# Mutating a minibinder against a DUF5675 domain-containing protein

Target, a DUF5675 domain-containing protein from Prevotellaceae: MELILKRIAKKKDYTIGHLFLRENGGTEVRGCENSSSQESRTAESNLVPPASIEAAPRTPAPSDRYICDTLEPTWRDYAHGGRKIKGCSAIPEGRYAVVISYSPRFKQWLPILLGVPNFSGIRIHAGNTVKDTEGCILVGENREVGKVLDSRKWVNALKHKIVAAKDRGEPVWINVK

Starting minibinder, 73 residues: NMDYDKIFEYVEKKANKVLKYGTKKDIKEFDKYLSRLEKILKRELKKEKDKMNRRKIIFLIDFVQSYKYMLKR

The target's site consisted mainly of strands bearing nonpolar side chains, including Val99, Trp109, Leu114 and Trp173, bordered by a loop from Gly115 to Gly121 and a helix carrying Lys166. The binder faced it with helices 1 and 3.

All structures and outcomes here were predicted by a model, and none was measured in an experiment. Each candidate added one mutation to the incumbent, the best design up to that point.

## Candidate 1: N16V

Asn16, on binder helix 1, only grazed the target's Ser120. The predicted effect of N16V on binding was neutral, so the starting design remained the incumbent. Valine found no consistent partner, suggesting that this position contributed little at this stage.

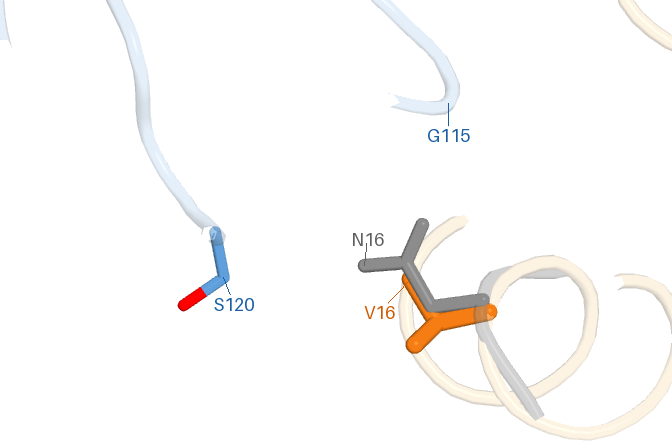
N16V near target Gly115 and Ser120, with the old side chain gray, the new one orange and target residues blue. Dashes in these pictures mark polar contacts in a single prediction; the text counts only contacts that most of the models share.

## Candidate 2: S66M

Ser66, on binder helix 3, scarcely reached target Ala97, Val99 and Leu114. The S66M variant's modelled hold on the target was firmer, and it became the incumbent. Methionine packed against Ala97, Val99, Pro171 and Trp173, although binder Phe63 lost its contact with Val99. The long, flexible side chain probably filled a nonpolar space that serine had left open.

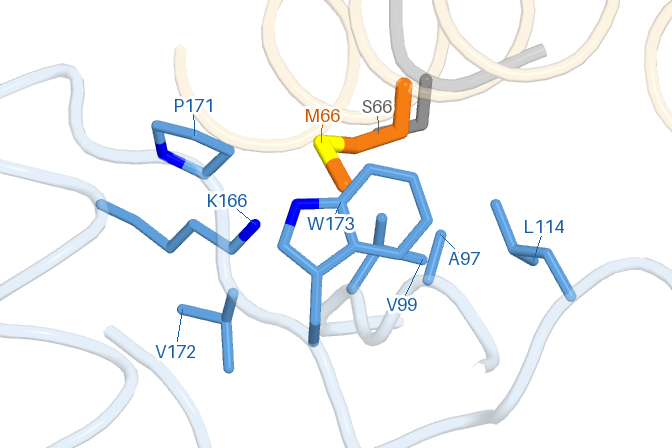
S66M with target Ala97, Val99, Pro171 and Trp173.

## Candidate 3: F8H

Phe8, on binder helix 1, rested against target Ser101. The predictions indicated that the F8H variant bound less tightly than the incumbent, and it was dropped. Histidine still met Ser101, and binder Phe63 regained target Val99, so the contacts did not explain the loss. A smaller, more polar ring may have buried less favorably.

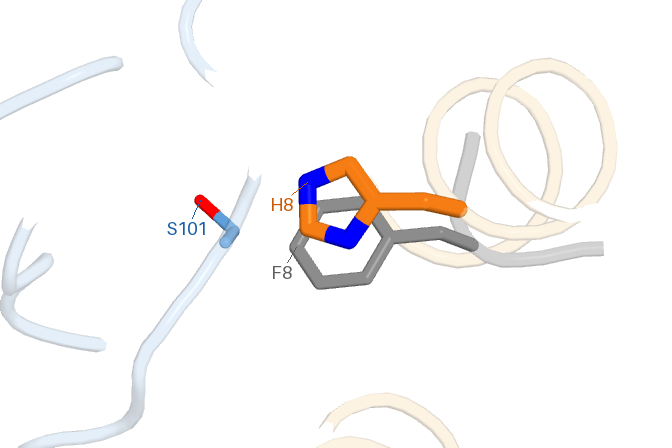
F8H beside target Ser101.

## Candidate 4: M66Y

Binder Met66 lay among target Ala97, Val99, Pro171 and Trp173. Following M66Y, predicted binding was greatly reduced, and methionine stayed. The variant could not be placed reliably on the target, leaving its contacts uncertain. Tyrosine's broad, rigid ring may not have fitted where methionine could bend.

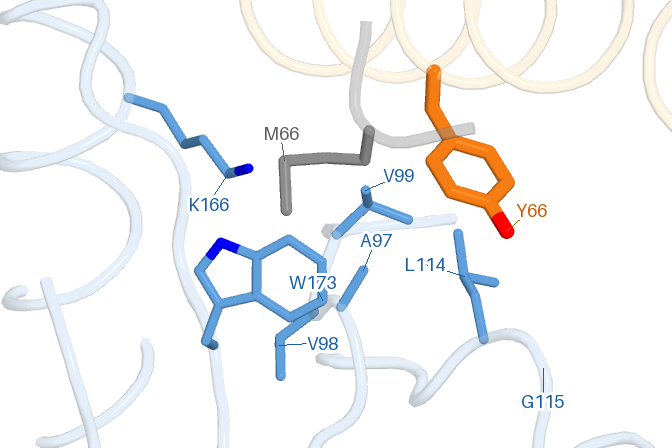
M66Y with target Ala97, Val99 and Trp173.

## Candidate 5: F59S

Phe59, on binder helix 3, pressed against target Ile100, Trp109 and Val163. With F59S installed, the design was predicted to be a superior binder, and the mutation was kept. Serine formed a hydrogen bond to the Ile100 backbone. Elsewhere, binder Phe8 reached target Ile112, binder Lys56 met target Tyr102, and binder Glu12 hydrogen-bonded to the backbone of target Gly121. A small hydroxyl probably suited the strand's polar backbone, while removing the ring may have let both helices settle.

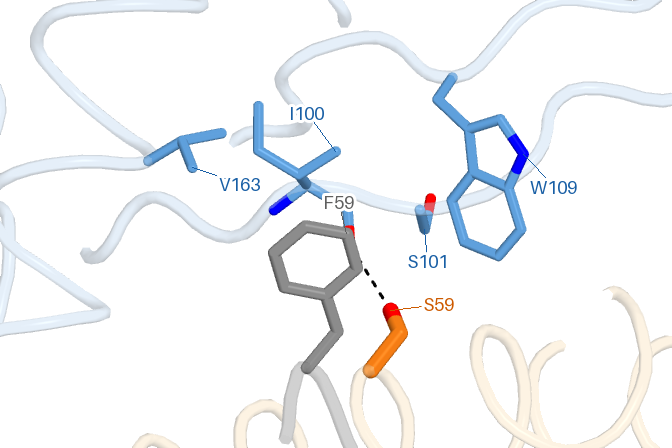
F59S with target Ile100, Trp109 and Val163.

## Candidate 6: F63A

Phe63, a turn further along binder helix 3, leaned on target Leu114. The computed effect of F63A on binding was a large improvement, making this the new incumbent. Alanine only brushed Val99 and Leu114. However, binder Phe8 gained target Val99 as Met66 lost it, and binder Lys20 reached target Asn118. The ring had plausibly acted as a wedge: a side chain can touch the target while keeping other residues from fitting.

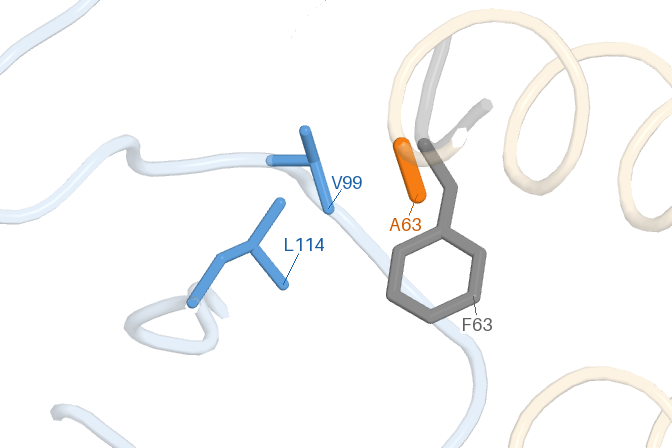
F63A with target Val99 and Leu114.

## Candidate 7: F8W

Binder Phe8 now contacted target Val99, Ser101 and Ile112. Against the incumbent, the F8W variant's predicted hold was looser, so phenylalanine remained. Tryptophan kept those partners and added Leu114, so contacts alone did not account for the result. Together with F8H, this suggested a space matched to phenylalanine's size and nonpolar character.

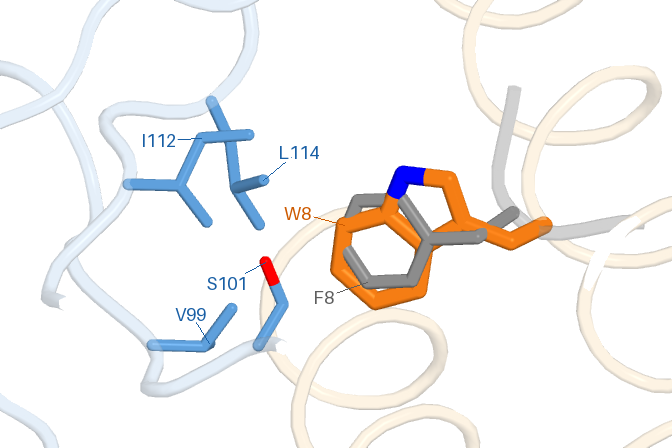
F8W with target Val99, Ser101, Ile112 and Leu114.

## Candidate 8: Y69F

Tyr69, late in binder helix 3, lay against target Trp173. The Y69F variant was expected to bind about as tightly as the incumbent and was not adopted. Phenylalanine preserved the contact, implying that the hydroxyl added little to the packing between rings.

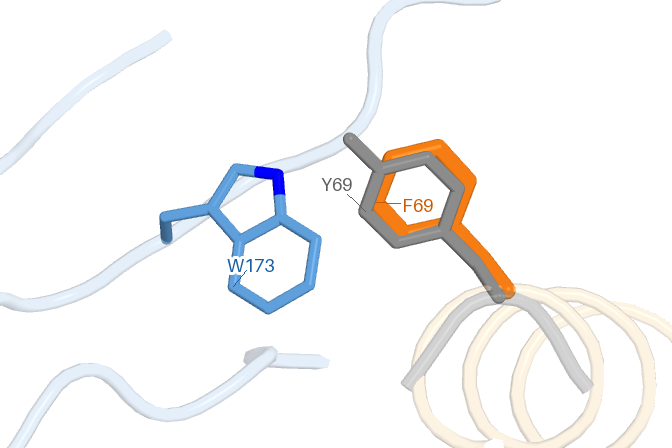
Y69F beside target Trp173.

## Candidate 9: S59D

Binder Ser59 hydrogen-bonded to the backbone of target Ile100. Following S59D, computed binding was reduced, and serine was retained. Aspartate touched Ile100 without that bond, and binder Met70 lost contact with target Trp173. Like phenylalanine, a charged aspartate side chain cannot donate a hydrogen bond, which may explain why serine outperformed both.

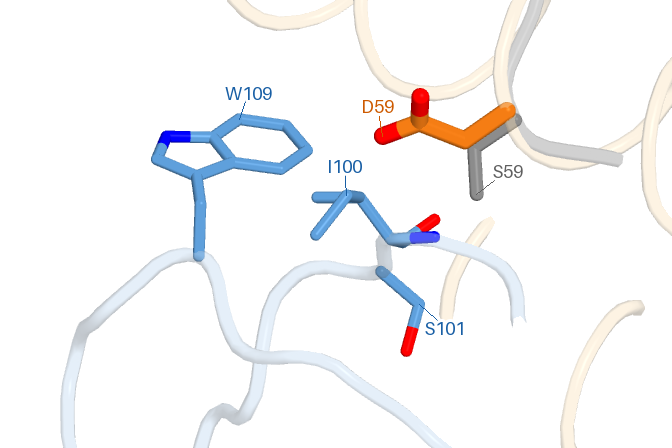
S59D with target Ile100, Ser101 and Trp109.

## Candidate 10: R55W

Arg55, early in binder helix 3, lay against target Trp109. With R55W installed, the design was modelled as a roughly equivalent binder, and arginine stayed. The new ring also packed against Trp109, apparently offering no advantage over arginine's long side chain.

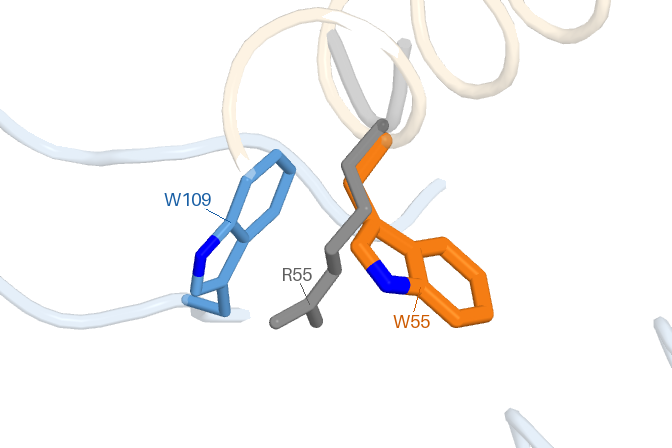
R55W beside target Trp109.

## Candidate 11: E12D

Glu12, on binder helix 1, touched target Ser120 and hydrogen-bonded to the Gly121 backbone. The predicted effect of E12D was a reduction in binding, so it was set aside. Aspartate merely skimmed the loop and lost the bond, while binder Lys20 parted from target Asn118. Because the charge was unchanged, the likely cause was a side chain one carbon too short.

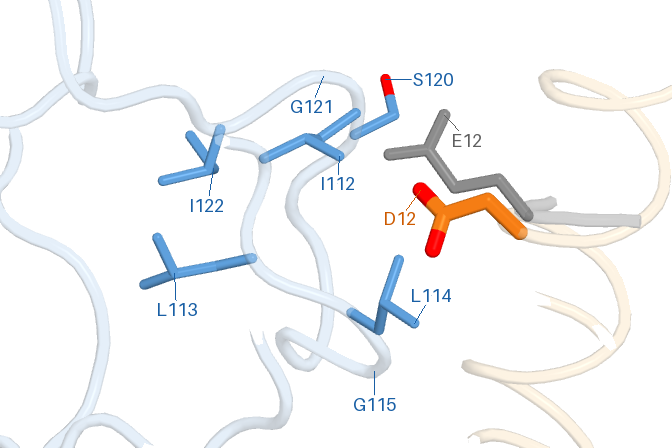
E12D with target Leu114, Gly115, Ser120 and Gly121.

## Candidate 12: K56M

Lys56, on binder helix 3, contacted target Tyr102 and Trp109. The K56M variant's computed hold was looser than the incumbent's, and lysine was kept. Methionine met both rings, although binder Lys20 lost target Asn118. Aromatic faces attract positive charges, so a neutral replacement may have preserved the packing while giving up that attraction.

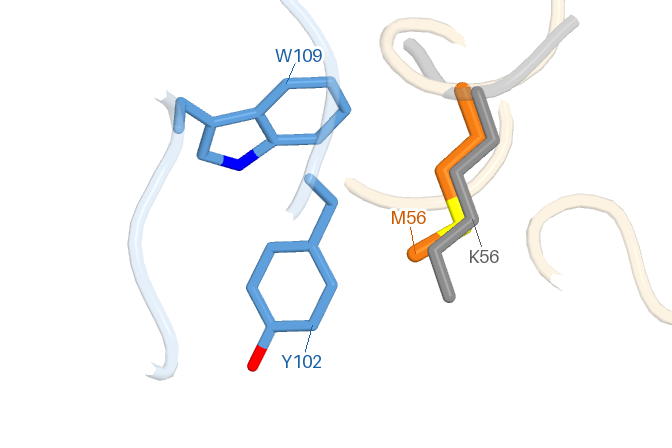
K56M with target Tyr102 and Trp109.

## Candidate 13: Y67V

Tyr67, on binder helix 3, rested on target Leu114. The Y67V variant was predicted to bind more tightly than the incumbent and replaced it. Valine hardly reached Leu114, but helix 1 gained contacts: Glu12 with target Leu114, Lys13 with target Ser120, and Asn16 through a hydrogen bond to the backbone of target Val116. Binder Lys20 lost target Asn118. As at position 63, trimming a ring probably helped helix 1 seat against the target.

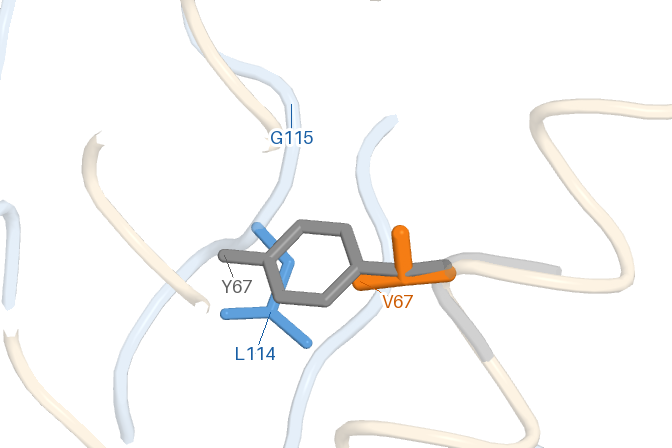
Y67V with target Leu114 and Gly115.

## Candidate 14: E12R

Binder Glu12 now touched target Leu114 and Ser120 while keeping its bond to Gly121. Following E12R, modelled binding was reduced, and glutamate stayed. Arginine retained Leu114 but hydrogen-bonded to Ser120 instead of Gly121. Helix 3 gained some packing, whereas binder Lys13, Asn16 and Tyr21 lost contacts with the target loop. Read alongside E12D, this suggested that the Gly121 backbone needed a hydrogen-bond acceptor with glutamate's reach.

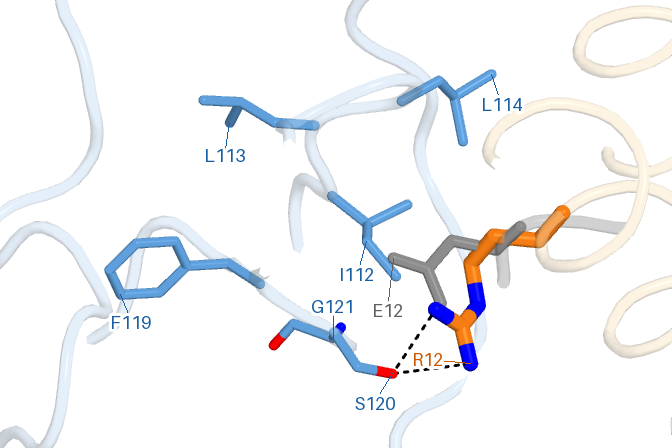
E12R with target Leu114, Ser120 and Gly121.

## Candidate 15: R55K

Binder Arg55 still sat against target Trp109. With R55K installed, the design was predicted to be a comparable binder, leaving the incumbent unchanged. Lysine kept the contact, as tryptophan had, so this position seemed to tolerate various large side chains.

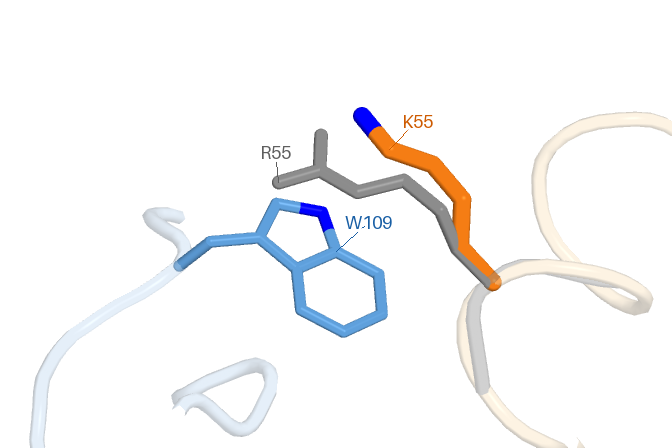
R55K beside target Trp109.

## The design with F59S, F63A, S66M and Y67V

Candidate 13 was the best overall, with far better predicted binding than the start.

Its sequence: NMDYDKIFEYVEKKANKVLKYGTKKDIKEFDKYLSRLEKILKRELKKEKDKMNRRKIISLIDAVQMVKYMLKR

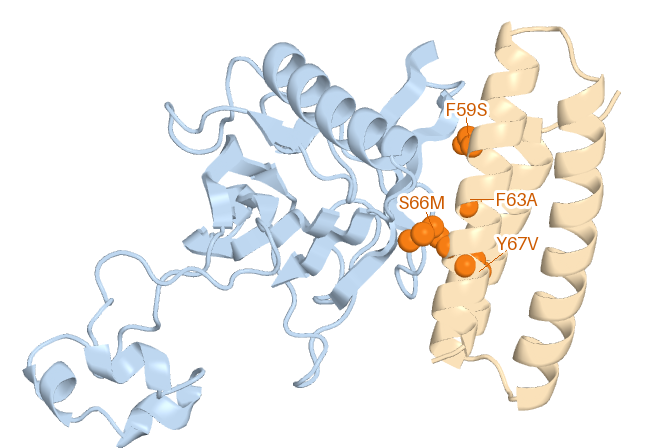
The whole final complex, with the target pale blue, the binder pale orange and side chains that differ from the start as orange spheres.

## What this target wants from a binder

On binder helix 3, the predictions favored flexible, nonpolar Met66 against target Ala97, Pro171 and Trp173, a small hydroxyl at position 59 for the Ile100 backbone, and positively charged Lys56 beside Tyr102 and Trp109. Small residues did better at positions 63 and 67, while 55 and 69 tolerated the substitutions tried. Binder Asp62 formed a salt bridge with target Lys166, though its contribution was untested.

On helix 1, the predictions favored Phe8 against the target's strands and Glu12 reaching the Gly121 backbone, with Asn16 and Tyr21 also hydrogen-bonding to that loop in the final model. They argued against histidine or tryptophan at position 8, a shorter or positive side chain at 12, methionine at 56, aspartate at 59, and bulky aromatic rings at 59, 63, 66 and 67.